Nanobody variants against a DUF1617 family protein

The target was a DUF1617 family protein: MKKQLKNSEMVVMVQNLRPLLQLRNKIGYIAARNFRMLSTALTEYEAFKHDLINKYGEPDKDESGNETGTISIKVGSPNFKAFCDELAPFNEMEHEVELMTAKYEDTIGCLSGEEILLLDWMLED

The starting nanobody, numbered sequentially rather than by an antibody scheme, was: QLQLVESGGGLVQAGGSMRLSCAASRNIFTAIMGWHRQAPGKQRELVAKIVASITYYADSVKGRFTISRDNTKNTVYLQMNSLKVEDTAVYYCAARYLFFDTDYWGQGTQVTVSS

Folding the sequences together gives this model.
């Protein structure tokens, strides 16, 4: 199934798939395949986001003042606003992604009702 | 598990060049790949990183070092030119897959720049 998806939509879809990667059944297999397709499509967007974090962020430090090796941007700072403003147009960019679907009957005993609602985009009768 | 193996380190004169390689045991396309270094008595520092086609360099190496990748070989390279004594360190290959929190590290390779 081919879909046109925004980068912002695909980030949410990947997040919702993450818990299913532990399943040892048909749903887990489909979730892993879709996770791979979406994360591959997001690679350039995530690379650009990391580039912006390096541009606007500050090295994180532990309680002893030593750098931890990570970089972050303080929420509410002018740099955070600049980061968000520069990222915003890329959130709306769309990509064609081929996704695998599963049947609703295959989720019985496997997914909660909330999970079924969050993953409706990959389910069919 | 992803395993990373560095190679190409050794002794080189100042002003010389050296190329490090990092072979990965699994596909690294969706991974942030990086080179870090740790000099004696200093903390490990990021040298360069690459994800897809986007690269980043520490200011101390910009213009002298080039990170690249060959996805067909699952290998990341660090080309080091105009080497300085200050570049002497153990160089580590690192990886983190997008949307995961786990960092993978190689064993390190020694680079020694003599004056």
């Amino acid at each position: 199934m081919k879909k046109q998806l925004k980068n912002s939509e695909m980030v949410v879809m990947v997040q919702n798939l993450r818990p299913l990667l532990q399943l040892r059944n048909k749903i887990g297999y489909i979730a892993a395949r879709n996770f791979r397709m979406l994360s591959t499509a997001l690679t350039e967007y995530e690379a650009f986001k990391h580039d912006l974090i390096n541009k606007y962020g500050e090295p994180d430090k532990d309680e002893s003042g030593n750098e931890t090796g990570t970089i972050s941007i303080k929420v509410g700072s002018p740099n955070f606003k600049a980061f968000c403003d520069e990222l915003a147009p890329f959130n709306e960019m769309e990509h064609e992604v081929e996704l695998m679907t599963a049947k609703y009957e295959d989720t019985i005993g496997c997914l909660s009702g909330e999970e079924i609602l969050l993953l409706d985009w990959m389910l069919e009768d | 598990q992803l395993q990373l193996v560095e190679s190409g380190g050794g002794l080189v004169q100042a002003g010389g060049s050296m190329r490090l390689s990092c072979a990965a045991s699994r596909n690294i396309f969706t991974a942030i790949m990086g080179w870090h270094r740790q000099a004696p008595g200093k903390q490990r520092e990021l040298v360069a990183k690459i994800v897809a086609s986007i690269t980043y360099y520490a200011d101390s190496v910009k213009g002298r070092f080039t990170i690249s990748r060959d996805n067909t070989k699952n290998t990341v390279y660090l080309q080091m030119n105009s080497l300085k004594v200050e570049d002497t360190a153990v160089y580590y290959c690192a990886a983190r897959y997008l949307f995961f929190d786990t960092d993978y590290w190689g064993q390190g390779t020694q680079v020694t720049v003599s004056s």

All structures and effects on binding were computed rather than measured, and they could be mistaken.

The Y56G+F99N variant was dropped, with weaker predicted binding than the start. The swaps removed aromatic rings from the binder's CDR2 and CDR3. Neither this design nor the start could be placed reliably on the target, so contacts could not explain the difference.

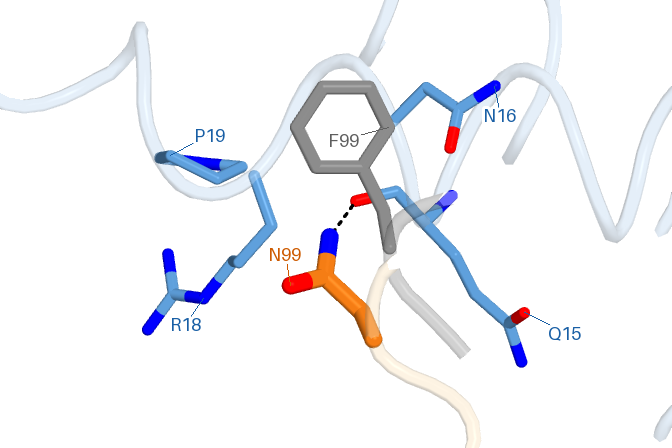
F99N near target Q15, N16, R18 and P19, with the old binder laid onto the new pose (old side chain gray, new orange, target residues blue). The close-ups each come from a single predicted structure, whose polar contacts are dashed; the description keeps to bonds found in a majority of the models.

What Y56V+F99Q produced was weaker predicted binding. The same rings gave way to a small branched side chain and a polar amide, again without a trustworthy model of the complex. The start remained the working design.

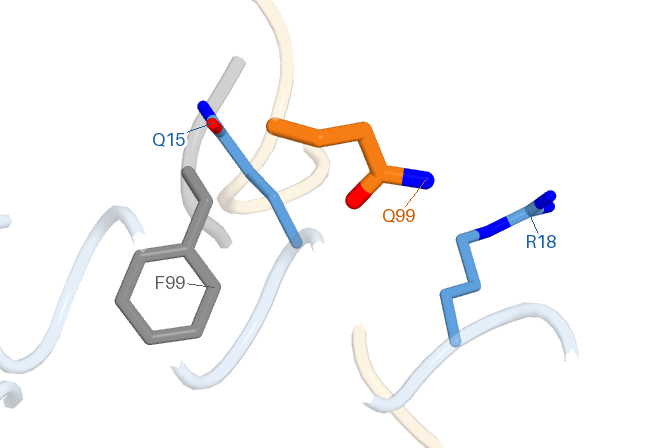
F99Q near target Q15 and R18, with the old binder laid onto the new pose.

I54L+Y56R was computed to be an affinity-reducing change. It reshaped one hydrophobic CDR2 side chain and put a positive charge in place of a nearby ring. The binding geometry stayed uncertain, and neither swap was kept.

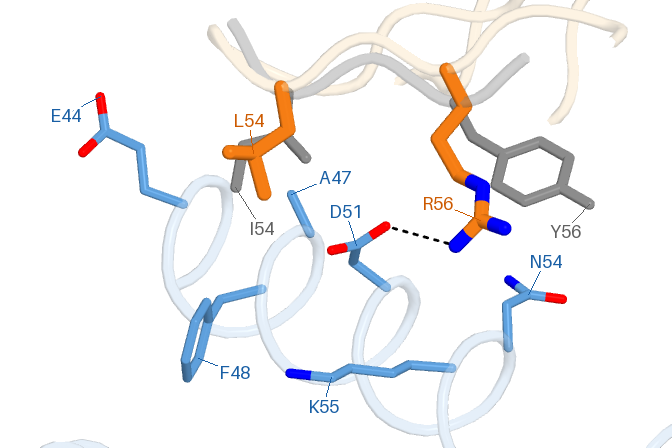
I54L+Y56R with target E44, A47, F48, D51, N54 and K55.

Once K49N+V51L was made, the binder was predicted to grip the target more tightly than the start, and a credible complex emerged. In CDR2, N49 hydrogen-bonded to target H50, while L51 lay against the helical target residues E46 and A47. Leucine may have reached a surface that the shorter valine could not, although the swaps were not separated. This became the working design.

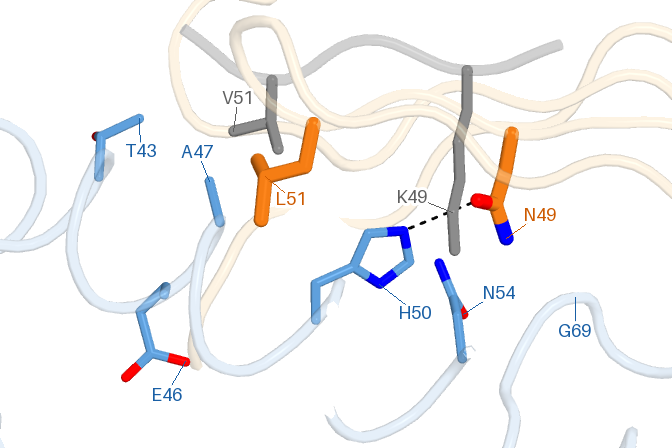
K49N+V51L with target T43, E46, A47, H50, N54 and G69.

I54N+F100D pushed predicted binding downward and was discarded. Binder N54 kept the isoleucine's contacts with target A47 and D51 and added a hydrogen bond to the A47 backbone. In CDR3, however, F100 had rested against target R18, L21 and F35, whereas D100 only grazed R18. The lost nonpolar packing plausibly outweighed the new bond.

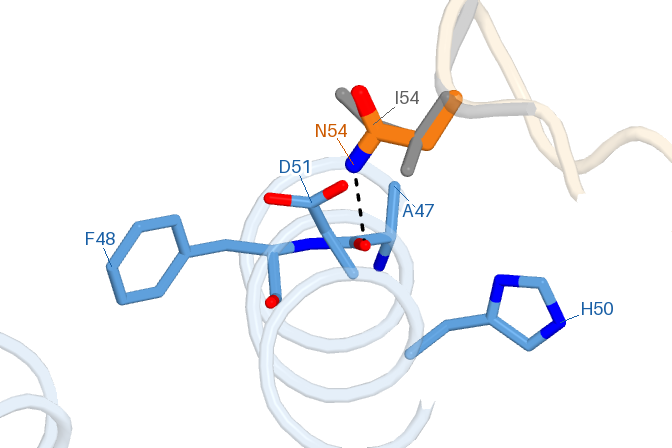
I54N with target A47, F48, H50 and D51.

F29S+Y56T was likely a wash, and the working design stood. In CDR1, F29 had covered target T40 and T43, while serine hardly reached T43. Binder Y56 had leaned on target N54 and I71, while threonine hydrogen-bonded to N54. That polar contact may have offset the reduced packing.

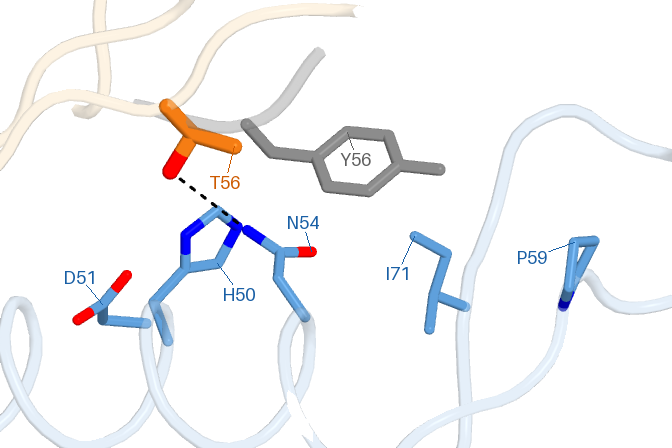
Y56T with target H50, D51, N54, P59 and I71.

The Y56W+R96G variant was dropped, as it was predicted to bind far worse. Binder Y56 had contacted target N54 and I71, and R96 in CDR3 had only brushed target T70. The variant had no dependable placement. Tryptophan might have been too bulky, or glycine might have loosened CDR3.

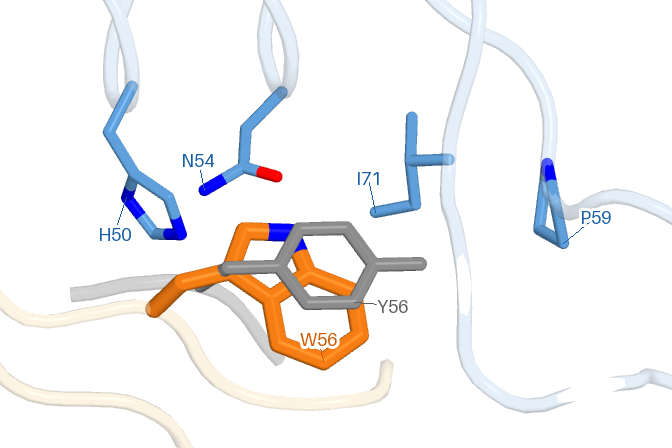
Y56W with target H50, N54, P59 and I71.

What L51A+R96G produced was much weaker predicted binding, with no well-defined complex, and it was set aside. Alanine was probably too short to replace L51 against target E46 and A47. Both designs carrying R96G fared badly, which suggested a structural role for that arginine without isolating one.

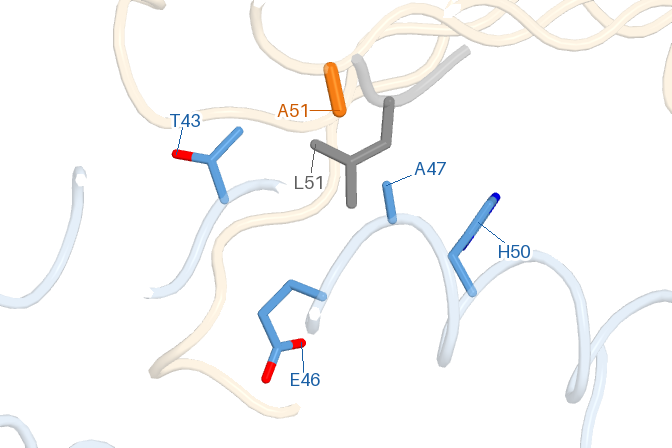
L51A with target T43, E46, A47 and H50.

In the modelled complex, F100L+D101E was an affinity-enhancing change, and it became the working design. Binder L100 kept contact with target F35 but gave up the ring's contacts with R18 and L21. Binder D101 had lacked a steady partner, whereas E101 formed a salt bridge with target R18. The smaller leucine may have left room for an acid to pair with that arginine.

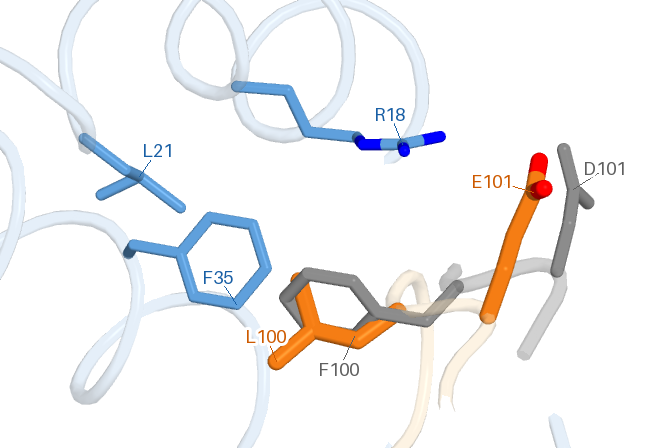
F100L+D101E with target R18, L21 and F35.

With T30I+E101D, the binder was expected to hold the target more loosely than the working design did, so neither swap was kept. In CDR1, T30 had touched target S39 and T40, but isoleucine retained only S39. Binder D101 still paired with target R18. Elsewhere, binder F29 lost target T40 and binder L98 lost target T43, while framework Q43 and R44 gained contacts along target S64, G65 and N66. This suggested that the binder had shifted at the expense of its helix contacts.

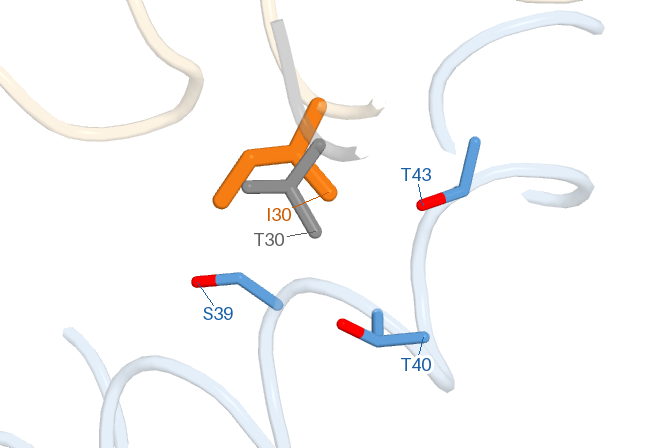
T30I with target S39, T40 and T43.

I54E+F99A pushed predicted binding sharply downward and left no reliable complex. Binder F99 had nestled among target V14, F35, S39, L42 and E46, with its backbone hydrogen-bonded to R18, and alanine could hardly fill that space. Binder I54 had lain against target A47 and D51, where glutamate risked charge repulsion. Either swap could have been responsible, and both were discarded.

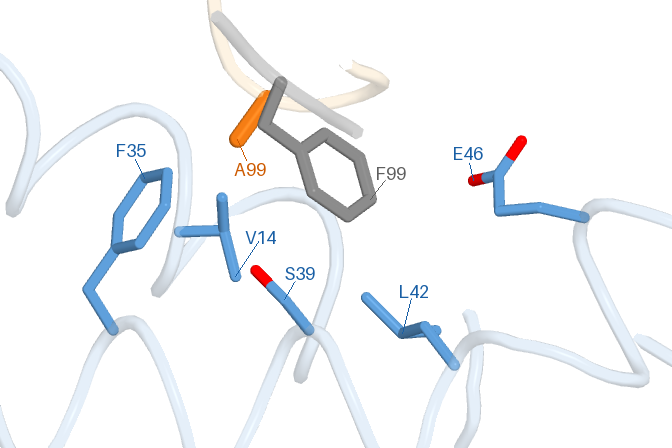
F99A with target V14, F35, S39, L42 and E46.

L51A+I54K was likely a major setback and was not kept. Binder L51 and I54 had together covered target E46, A47 and D51, but the variant could not be positioned with confidence. Lysine might in principle have paired with D51, yet nothing suggested that it made up for the loss of hydrophobic surface.

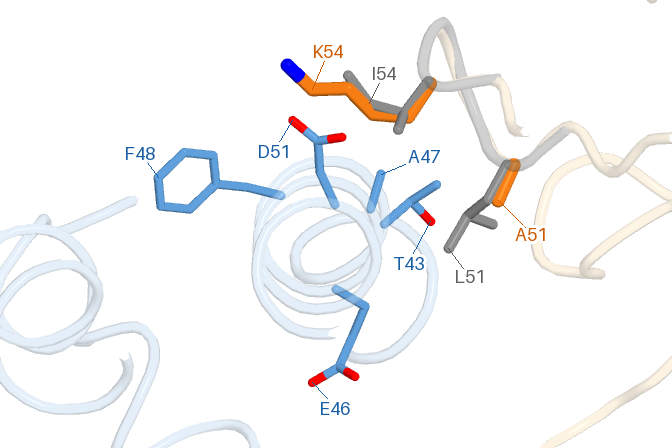
L51A+I54K laid onto the earlier design's pose, with target T43, E46, A47, F48 and D51.

The Y56V+L100M variant was dropped for weaker predicted binding. Binder V56 still touched target N54, as tyrosine had, and M100 reached target L21 as well as the F35 that leucine had contacted. The contacts therefore did not explain the decline.

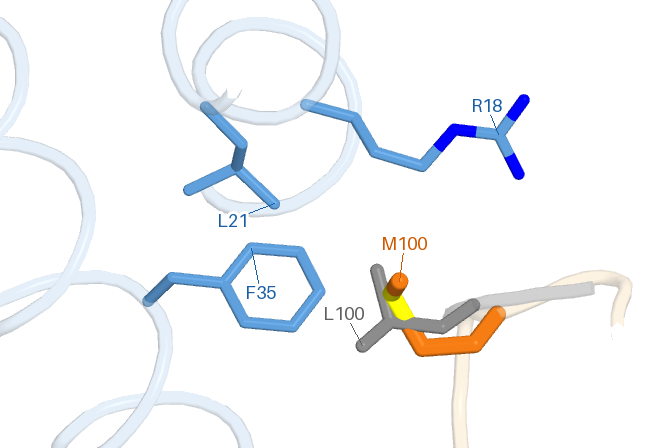
L100M with target R18, L21 and F35.

What S53R+F99L produced was far weaker predicted binding and an uncertain placement, leaving the working design unchanged. In CDR2, S53 had only skimmed target E44, and arginine added considerable bulk there. Leucine kept binder position 99 hydrophobic, but may have fitted less well than a flat ring among target V14, F35 and L42.

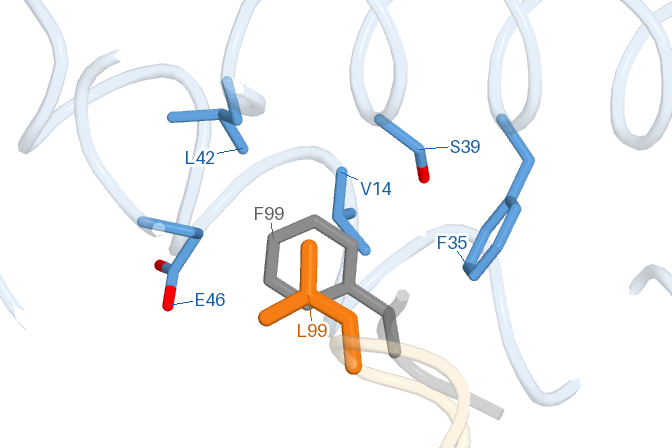
F99L with target V14, F35, S39, L42 and E46.

F29I+E101D was computed to be affinity-neutral and was not adopted. Binder F29 had rested on target T40, while isoleucine made only glancing contact with T43. The salt bridge to target R18 survived with aspartate. Either acid thus seemed workable, hinting that T30I had been the costlier part of T30I+E101D.

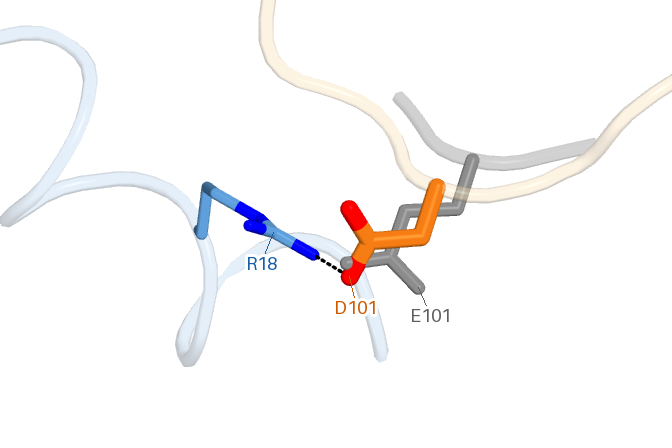
E101D with target R18.

Once F29Y+N49K was made, the binder was predicted to grip far more tightly, and this became the working design. Binder Y29 covered target T43 as well as T40. Binder N49 had by then no steady partner, whereas the restored lysine hydrogen-bonded to the backbone of target G69. The framework also engaged that loop: binder E45 met target N66, and binder L46 touched G69 and formed a backbone-to-backbone hydrogen bond with E67. Lysine's reach may have helped secure the loop, though neither swap was tested alone.

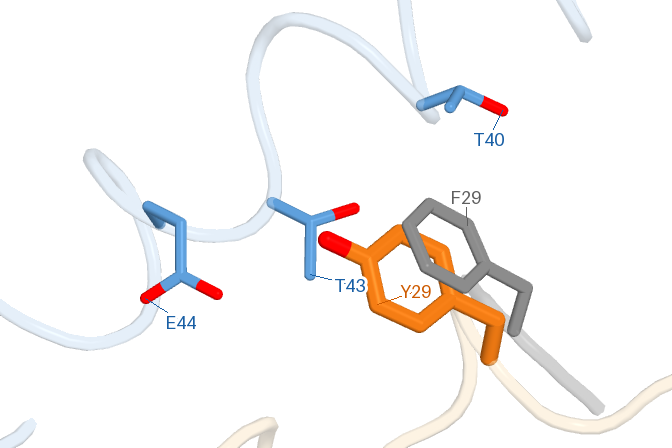
F29Y with target T40, T43 and E44.

Y29F+F99I pushed predicted binding steeply downward and was rejected, with no credible complex remaining. It removed the hydroxyl from the binder ring lying on target T40 and T43, and replaced the ring among target V14, F35 and L42 with a branched side chain. A poor fit at position 99 was plausible, but Y29F could also have contributed.

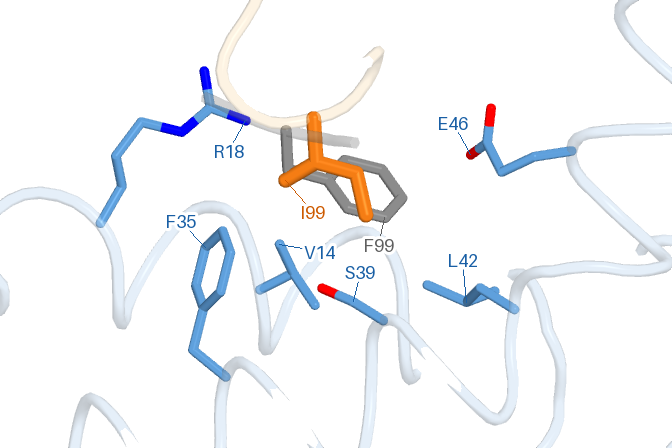
F99I with target V14, R18, F35, S39, L42 and E46.

L51M+F99K was likely a severe setback and was also rejected. Binder L51 had sat against target E46, A47 and H50, and F99 in its largely nonpolar site, but the variant's contacts could not be trusted. Burying a charged lysine in that site would probably have been costly, while methionine's own effect remained unknown.

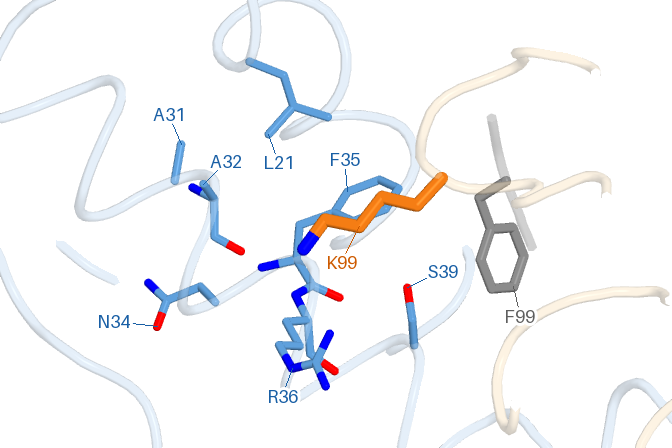
F99K laid onto the earlier design's pose, with target L21, A31, A32, N34, F35, R36 and S39.

The best design overall was the one obtained with F29Y+N49K. It differed from the start by F29Y+V51L+F100L+D101E, ranked far above it and had a confidently predicted interface. Its sequence was: QLQLVESGGGLVQAGGSMRLSCAASRNIYTAIMGWHRQAPGKQRELVAKILASITYYADSVKGRFTISRDNTKNTVYLQMNSLKVEDTAVYYCAARYLFLETDYWGQGTQVTVSS

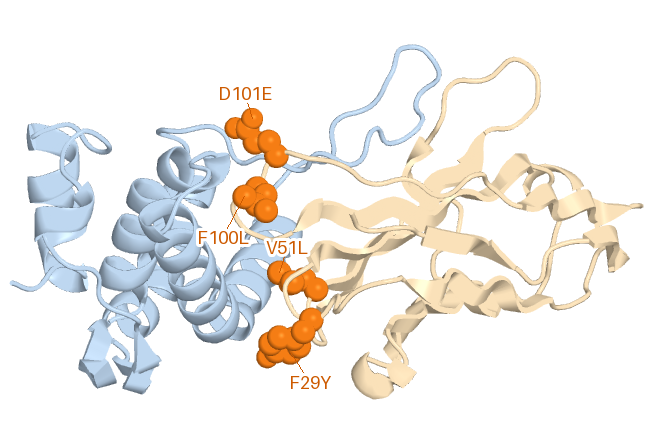
The whole final complex, with the target pale blue, the binder pale orange and the side chains that differ from the start as orange spheres.

The predictions favored a binder that covered the target's helical surface while holding the adjoining loop. In CDR3, that meant phenylalanine at 99 among target V14, F35 and L42, leucine at 100 against F35, and an acid at 101 for R18, with binder L98 on target T43 and E46. In CDR2, they favored hydrophobic L51 and I54 around target A47, and Y56 against target N54, E67 and I71. In CDR1, Y29 and T30 covered target S39, T40 and T43. Binder K49 and the backbone of framework L46 supplied hydrogen bonds to the target loop at G69 and E67.

Because swaps always came in pairs, these preferences were inferences. The clearest thing to avoid was replacing binder F99, since every design that did so ranked lower, even with another hydrophobic residue. The predictions also went against designs with alanine at 51, a charge at 54, glycine at 96 or aspartate at 100.